Side-chain swaps in a minibinder against murine adenovirus E1B small T-antigen

The starting design is a 63-residue minibinder modelled with two helices lying against its target, the E1B protein (small T-antigen) of murine adenovirus A serotype 1. All structures and outcomes here come from a prediction model, and real binding may differ.

Target sequence: MLPVYPFLAPVFDTFESTRALFLEATLSLQEPWWFRLLSFFRSPRYTGLADVVRAIACEREADFTAITPSSLIEDIAEGRFVMLVGLMEYLRFDTAGQGIVSFAFLSYLIDRVTKQSPLAHFTVVEVVSLVVWRTVKLSRRRERRWVSQLSTLAEEDEDEEGTTLTTEAEQESSA

Starting design: DNSPEGLYNRVLKPIEDETDVHAAQAMKEAEAEVAAAGDEGLTPEERQEKINALALKKLKPAV

Co-folded model of the target and the binder:
């Protein structure tokens, strides 16, 4: 059982796909208006999943509020993410329920921060999306390390080192 | 306790477990309904997209 449910797996393909889900699931209409223009040019990709995530965040708002200290929201709104990142280490994405509830809780946090500091919205979405995507990416690389690691790790390491270490200096010296 | 791990176990984990049950049921029902509606002309990707969309509809709480 390598991937989460099929409707969750594509969210983690790239940072952009993860970000798209959080943008669709949160209060993305605060400001500025150019954010609405960007969304207007792109069709929603995760309407069904974003609806589920938003509905659970709404339904379980009291539960999520009970575990969210006000200082966490204040830190995030002021650009301090240490507490958020630490909390995110306990979020899981291995099952459908884990993924959906983690998205719902994070969407709740983004909405709470956005209500307090609307201009922080995009930044918080970026940070949350990056941490989620990286966490899942690392988990999947460990899970597939026997077979799939060769192509992923080789591309990351071999491309850099191969380019740097080869005697292609005649090409690089012109740069 | 008050640690993030303690709060996760008391609050988030029960919701996740409940949602897992609902998601499994929604997927099972969606697969059956797509098969019943006739999926012979669909690529595996198209079939999966239809299943996903239907499962997500079933998973939305009635608001």
């Amino acid at each position: 059982m390598l991937p989460v449910y099929p409707f969750l797996a594509p969210v983690f393909d790239t940072f952009e796909s993860t970000r798209a889900l959080f943008l669709e699931a949160t209060l993305s209409l605060q400001e500025p208006w150019w954010f609405r223009l960007l969304s207007f040019f792109r069709s929603p990709r995760y309407t069904g999943l974003a609806d589920v995530v938003r509905a659970i965040a709404c339904e379980r708002e009291a539960d999520f509020t009970a575990i969210t200290p006000s200082s966490l929201i204040e830190d995030i709104a002021e650009g301090r993410f240490v507490m958020l990142v630490g909390l995110m280490e306990y979020l899981r994405f291995d099952t459908a329920g884990q993924g959906i509830v983690s998205f719902a809780f994070l969407s709740y946090l983004i909405d709470r921060v956005t209500k307090q500091s609307p201009l922080a919205h995009f930044t918080v979405v970026e940070v949350v999306s990056l941490v989620v995507w990286r966490t899942v990416k690392l988990s999947r690389r460990r899970e597939r390390r026997w077979v799939s690691q060769l192509s992923t790790l080789a591309e990351e390491d071999e491309d850099e080192e191969g380019t740097t270490l080869t005697t292609e200096a005649e090409q690089e010296s012109s740069a | 306790d008050n640690s993030p791990e303690g709060l996760y176990n008391r609050v988030l984990k029960p919701i996740e477990d409940e949602t897992d049950v609902h998601a499994a049921q929604a997927m099972k029902e969606a697969e059956a309904e797509v098969a019943a509606a006739g999926d012979e002309g669909l690529t595996p990707e198209e079939r999966q997209e239809k299943i996903n969309a239907l499962a997500l509809k079933k998973l939305k709480p009635a608001v």

The binder's first helix runs from target Tyr90 and Ile67, past Arg60 and Val101, to the target's N-terminal loop around Phe7. Its second helix meets that same loop and the target helix bearing Asp51 and Val52. Each mutant is made from the baseline, the best design so far, and is compared with it. Swapped residues always belong to the binder.

(1) Isoleucine in place of Leu59 scores level with the starting design, which remains the baseline. Either side chain rests against target Phe7 and Val52, suggesting that this hydrophobic patch accepts both branching patterns.

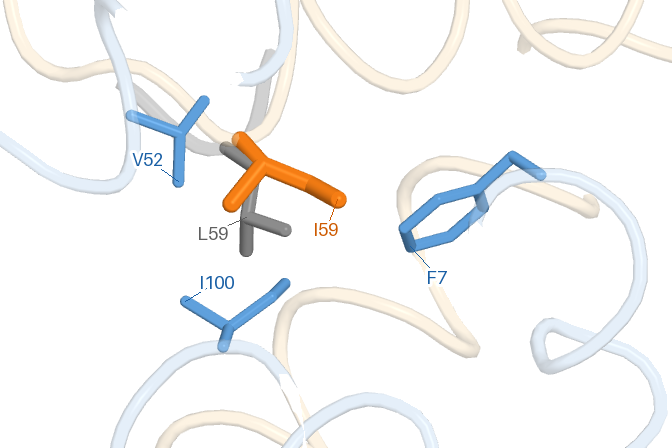
Isoleucine (orange) in place of Leu59 (gray), with target Phe7, Val52 and Ile100 in blue. Only one of the repeated predictions is pictured each time, with dashes for its possible hydrogen bonds; the description keeps to bonds found in a majority of the models.

(2) Glutamine in place of Glu16 leaves predicted binding about the same and is not kept. The amide lies against target Gly97, Gln98 and Val101, as the acid does. The two are similar in size and shape, so the negative charge appears dispensable at this first-helix site.

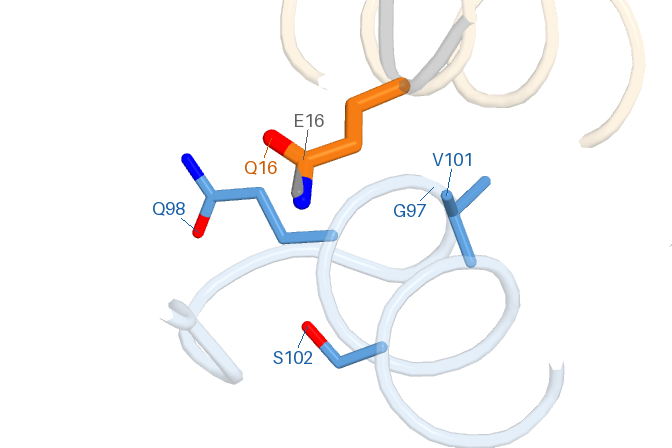
Glutamine in place of Glu16, beside target Gly97, Gln98, Val101 and Ser102.

(3) Isoleucine in place of Leu7, arginine in place of Asn9 and aspartate in place of Glu40 together score slightly above the baseline. Ile7 only grazes target Ile67, which the leucine meets more fully. Arg9 brushes target Tyr90 and Arg92, while loop position 40 stays out of contact. Binder Tyr8 gains a hydrogen bond to the backbone of target Ile67, which may help, but no single swap can be credited. All three enter the baseline.

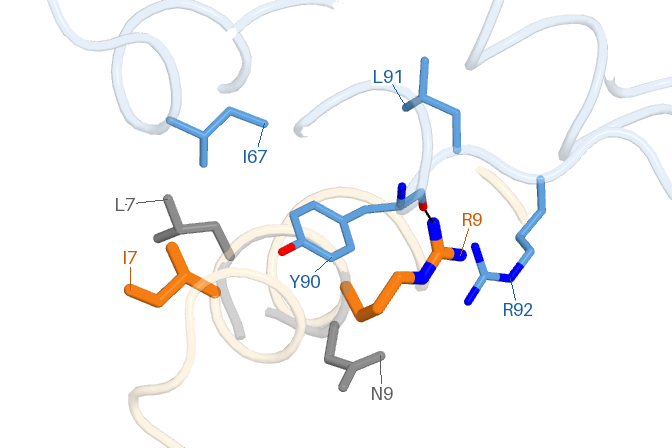
Arginine in place of Asn9 and isoleucine in place of Leu7, with target Ile67, Tyr90 and Arg92.

(4) Methionine in place of Pro4, tryptophan in place of Leu12 and glutamine in place of Ile15 are predicted to weaken binding greatly. Position 4 loses target Tyr90. Trp12 keeps target Phe64 and Ile67 and also reaches Leu91, Val101 and Phe105, while Gln15 gives up Val101 and hydrogen-bonds to target Asp63. Crowding by the indole, or a polar amide at a hydrophobic site, could outweigh the added contacts. The baseline stands.

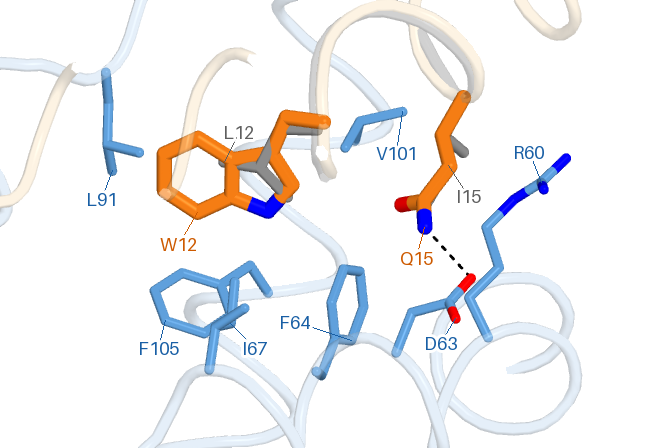
Tryptophan in place of Leu12 and glutamine in place of Ile15, among target Asp63, Phe64, Val101 and Phe105.

(5) With leucine in place of Ile7, asparagine in place of Arg9 and phenylalanine in place of Lys60, the design is less likely to bind, by the model, and is set aside. On the second helix, Phe60 covers target Asp51, Val52 and Ala55 but cannot form lysine's salt bridge to Asp51. Binder Tyr8 also loses its hydrogen bond to the target backbone. Either loss could contribute.

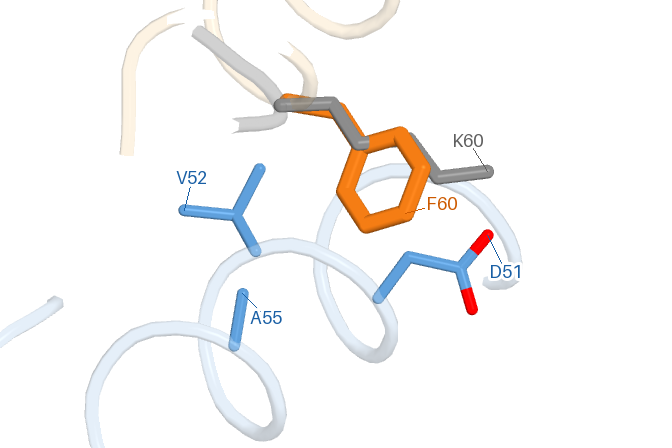
Phenylalanine in place of Lys60, near target Asp51, Val52 and Ala55.

(6) Isoleucine in place of Thr19, histidine in place of Lys60 and alanine in place of Pro61 are predicted to strengthen binding. Ile19 adds target Ile56 to its contacts with Gly97 and Ile100. His60 gives up the salt bridge but lies against target Asp51 and Val52. Position 61 leaves target Ala55, and binder Val63 now meets target Ile56. Removing a rigid proline may let the helix end settle differently, although this mutant cannot separate the swaps. It becomes the baseline.

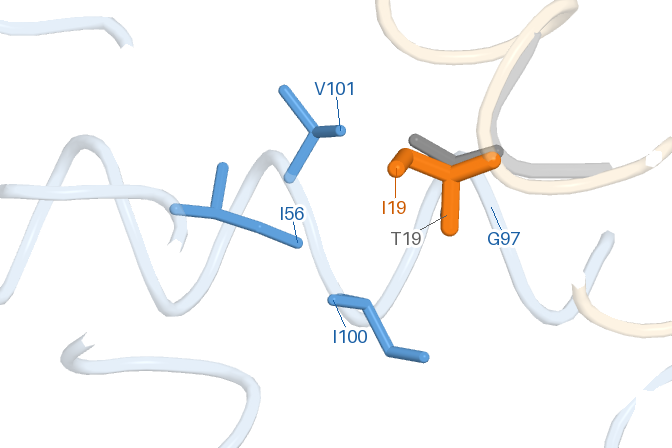
Isoleucine in place of Thr19, with target Ile56, Gly97, Ile100 and Val101.

(7) Isoleucine in place of Glu5, leucine in place of Tyr8 and tyrosine in place of Val11 score about even with the baseline and are not retained. Ile5 still meets target Tyr90. The smaller Leu8 keeps target Ile67 and Phe105 but not Leu87 or Tyr90, and Tyr11 exchanges target Asp63 for Ala66. This end of the first helix seems tolerant, unless gains and losses cancel.

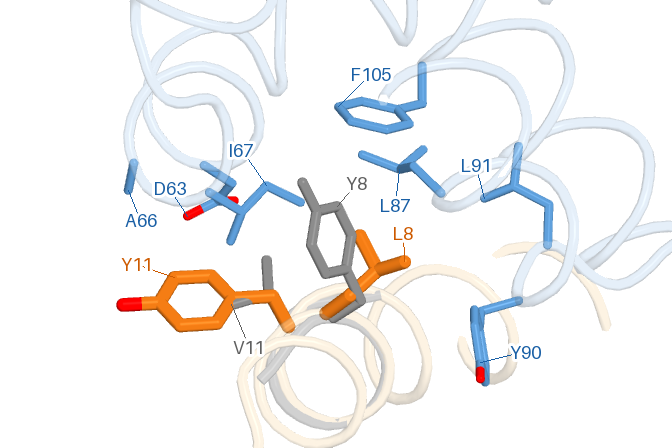
Leucine in place of Tyr8 and tyrosine in place of Val11, with target Ala66, Ile67, Tyr90 and Phe105.

(8) Asparagine in place of Asp1, glutamine in place of Glu16 and arginine in place of Lys50 probably weaken predicted binding, so the baseline holds. Positions 1 and 50 have no lasting target contact before or after, and Gln16, neutral in mutant 2, keeps its neighbours. Binder Tyr8 slips off target Ile67 and Phe105, but contacts at the swapped sites do not explain the result.

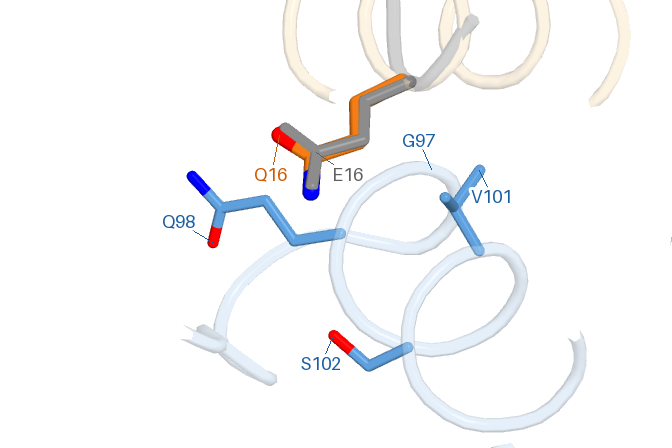
Glutamine in place of Glu16, shown with target Gly97, Gln98 and Val101.

(9) A mutant with lysine in place of Ile15, leucine in place of Asp20 and phenylalanine in place of Asn52 scores below the baseline and is dropped. Lys15 pairs with target Glu59 but brings positive charge close to target Arg60, whose salt bridge with binder Glu18 disappears. Leu20 forfeits hydrogen bonds to target Thr95 and the Gly97 backbone, and Phe52 forfeits one to the backbone of target Pro6. Repulsion and lost polar bonds are both plausible costs.

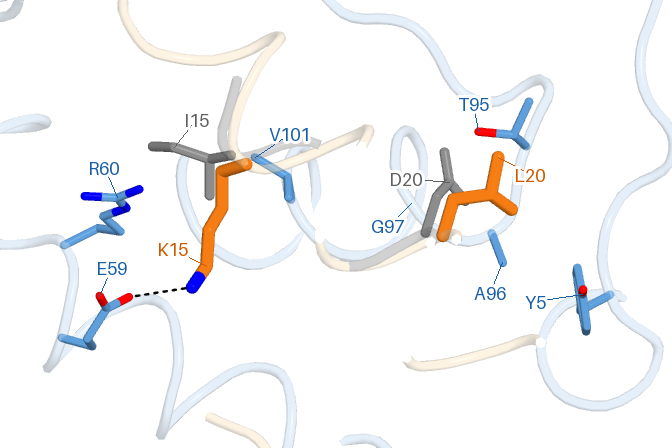
Lysine in place of Ile15 and leucine in place of Asp20, with target Glu59, Arg60, Thr95 and Gly97.

(10) Tyrosine in place of Glu5, glutamate in place of Ile15 and leucine in place of Ile19 make binding less likely, by the model. Positions 5 and 19 keep their partners. Glu15 forms a salt bridge with target Arg60 but sits near the like-charged target Asp63, so either charge at position 15 appears to meet a repelling neighbour. Binder Tyr8 also loses target Ile67, Tyr90 and Phe105. Nothing is carried forward.

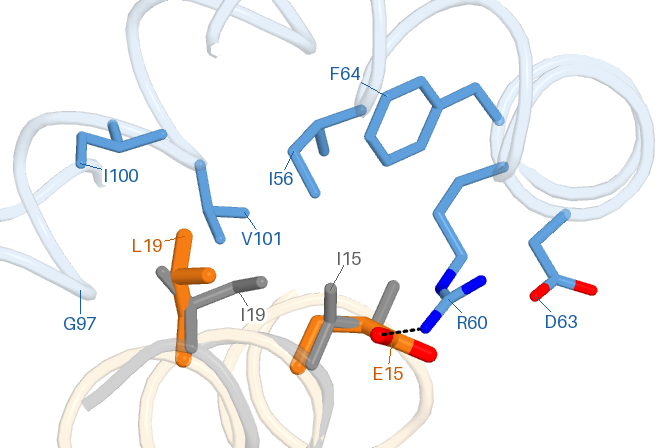
Leucine in place of Ile19 and glutamate in place of Ile15, with target Ile56, Arg60, Asp63 and Ile100.

(11) Tryptophan in place of Glu5, methionine in place of Ala23 and asparagine in place of Leu56 are predicted to weaken binding and are discarded. Trp5 adds target Leu87, and Met23 settles against target Val4 and Phe7. Asn56 hydrogen-bonds to the backbone of target Thr47 but leaves Leu49 and puts an amide beside Phe7 and Val52. Removing water from that polar group in nonpolar surroundings may be costly, though the bulkier swaps could share the blame.

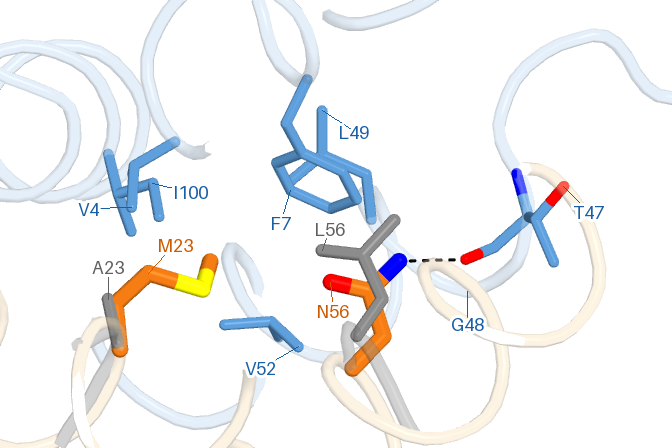
Asparagine in place of Leu56 and methionine in place of Ala23, with target Val4, Phe7, Thr47 and Leu49.

(12) Asparagine in place of Arg9 scores much like the baseline, which is unchanged. Arginine's hydrogen bond to the backbone of target Tyr90 gives way to one between asparagine and target Arg92. One polar contact apparently substitutes for the other.

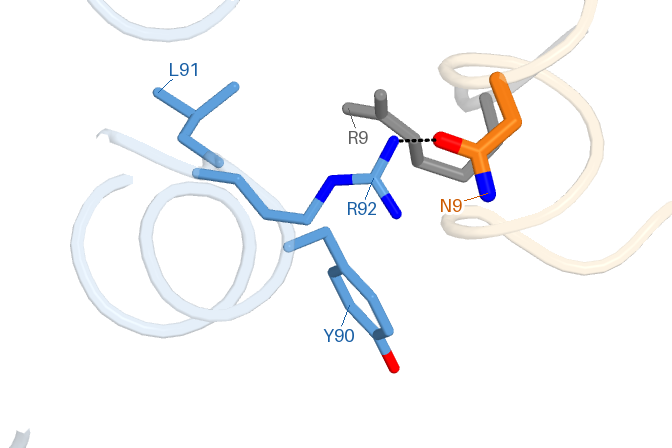
Asparagine in place of Arg9, beside target Tyr90, Leu91 and Arg92.

(13) With tyrosine in place of Asp20, tyrosine in place of Ala24 and alanine in place of Met27, the design is about as likely to bind, by the model, and is not adopted. Tyr20 touches target Thr95 without aspartate's hydrogen bonds, and position 27 loses target Phe7. Both Tyr24 and Ala27 meet target Tyr5, which may compensate.

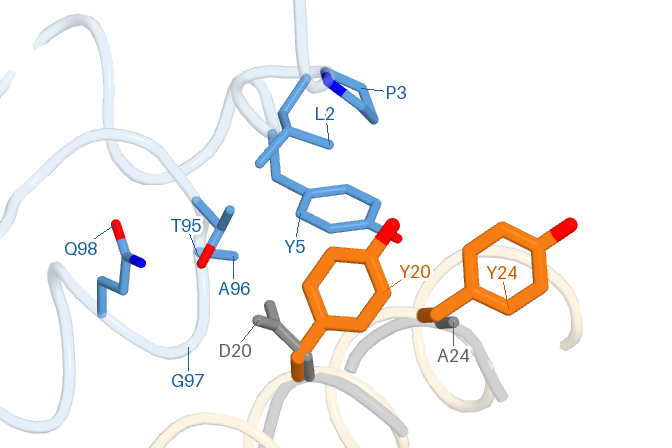
Tyrosines in place of Asp20 and Ala24, with target Tyr5, Thr95 and Gly97.

(14) Asparagine in place of Arg9, threonine in place of Ile19 and phenylalanine in place of His60 leave predicted binding essentially unchanged. Asn9 has no stable partner here, Thr19 loses target Ile56, and Phe60 adds target Ala55. Small opposing effects could be hidden in the combination. The baseline stays.

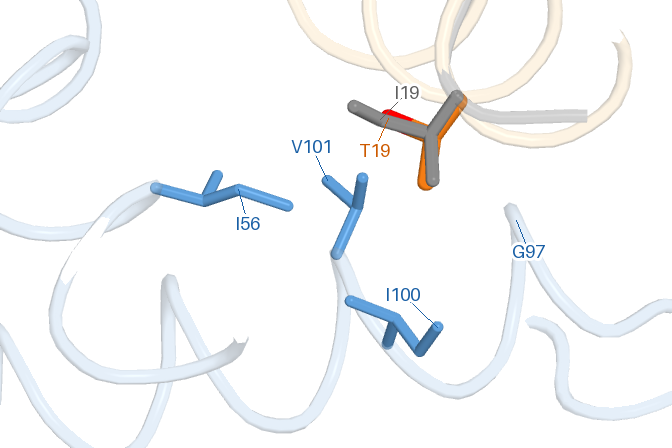
Threonine in place of Ile19, near target Ile56, Gly97 and Ile100.

(15) Threonine in place of Ile19, on its own, scores slightly above the baseline and is carried forward. Thr19 keeps target Gly97 and Ile100 while losing Ile56, and binder Asp20 now fits against Gly97. The smaller side chain may let the helix sit more snugly on this glycine. Since this reverses one swap of mutant 6, that earlier gain appears to come from His60, Ala61 or both.

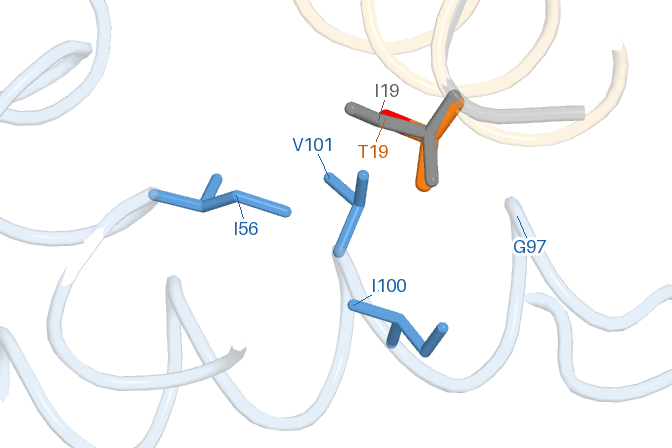
Threonine in place of Ile19, with target Ile56, Gly97, Ile100 and Val101.

(16) Phenylalanine in place of Glu5, glutamate in place of Ile7 and alanine in place of Glu16 score below the new baseline and are not kept. Phe5 adds target Leu87, Glu7 brings a charge to the edge of the hydrophobic target Ile67, and Ala16 no longer reaches target Gly97. As glutamine is tolerated at position 16, length may matter more than charge there, but the alanine is not tested alone.

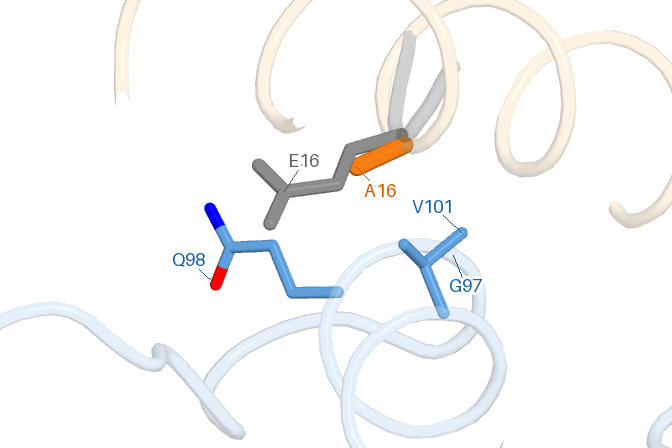
Alanine in place of Glu16, beside target Gly97, Gln98 and Val101.

(17) Valine in place of Ile15, threonine in place of Glu16 and serine in place of Ala23 are predicted to weaken binding, leaving the baseline as it is. Val15 retains target Arg60 and Val101 but falls short of Asp63. Thr16 keeps the same partners, and Ser23 lies against target Tyr5. Shortening two adjacent side chains may leave the middle of the interface less well filled.

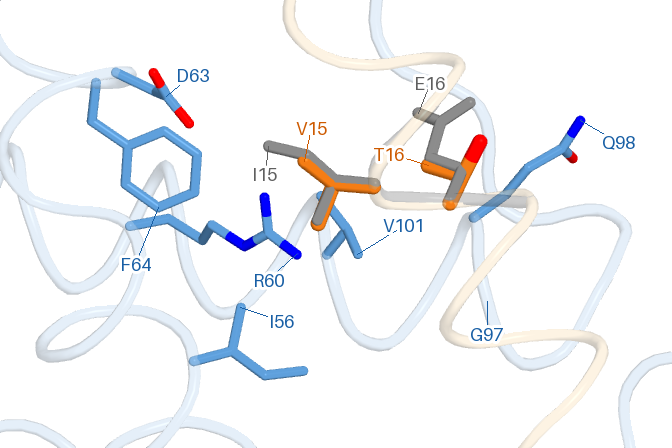
Valine in place of Ile15 and threonine in place of Glu16, with target Arg60, Asp63, Gln98 and Val101.

(18) Methionine in place of Ile15, glutamine in place of Glu16 and lysine in place of Glu18 give a design less likely to bind, by the model. Met15 adds target Phe64 and Gln16 keeps its contacts, but Lys18 loses the salt bridge to target Arg60 and finds no other partner. The charge reversal is a plausible cause, though binder Tyr8 also withdraws from target Ile67, Leu87 and Tyr90. The swaps are dropped.

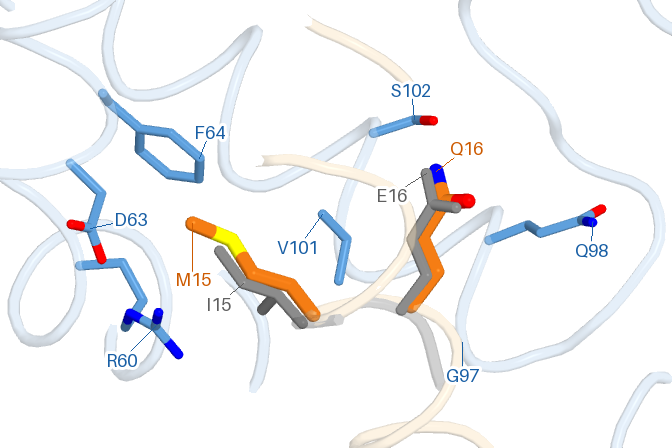
Methionine in place of Ile15 and glutamine in place of Glu16, with target Arg60, Phe64, Gln98 and Val101.

The best design overall is mutant 15, which scores far above the starting design and has a confidently predicted interface. It carries isoleucine in place of Leu7, arginine in place of Asn9, aspartate in place of Glu40, histidine in place of Lys60 and alanine in place of Pro61.

Final design: DNSPEGIYRRVLKPIEDETDVHAAQAMKEAEAEVAAAGDDGLTPEERQEKINALALKKLHAAV

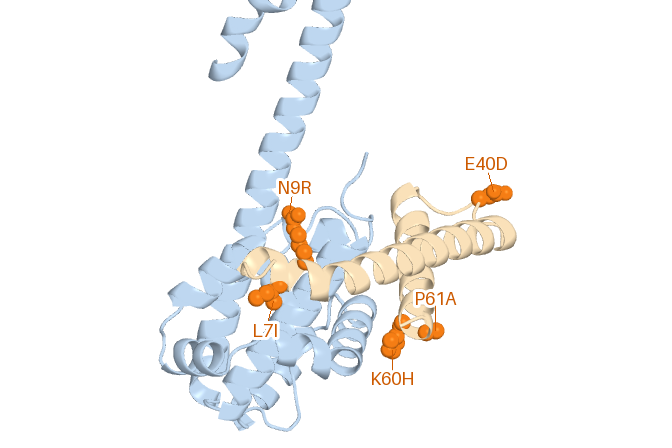
The whole final complex, with the target in pale blue, the binder in pale orange and side chains that differ from the start as orange spheres.

The predictions favor a first helix with a largely hydrophobic face: binder Tyr8, Val11 and Leu12 around target Ile67, and binder Ile15 between target Arg60, Asp63 and Val101. Every mutant replacing Ile15 scores lower, although each carries other swaps. Polar residues complete this face. Binder Glu18 pairs with target Arg60, glutamate or glutamine suits position 16, and threonine is slightly preferred to isoleucine at 19. Binder Asp20 hydrogen-bonds to target Thr95 and the nearby backbone, though it can be replaced alongside changes at 24 and 27.

On the second helix, the predictions favor leucine at 56 and leucine or isoleucine at 59, facing the patch formed by target Phe7, Leu49 and Val52. They also favor His60 with Ala61, the pair most clearly linked to improvement. Judging from combined swaps, the changes to avoid are a charged, polar or shorter residue at 15, tryptophan at 12, alanine at 16, positive charge at 18 and a polar side chain at 56.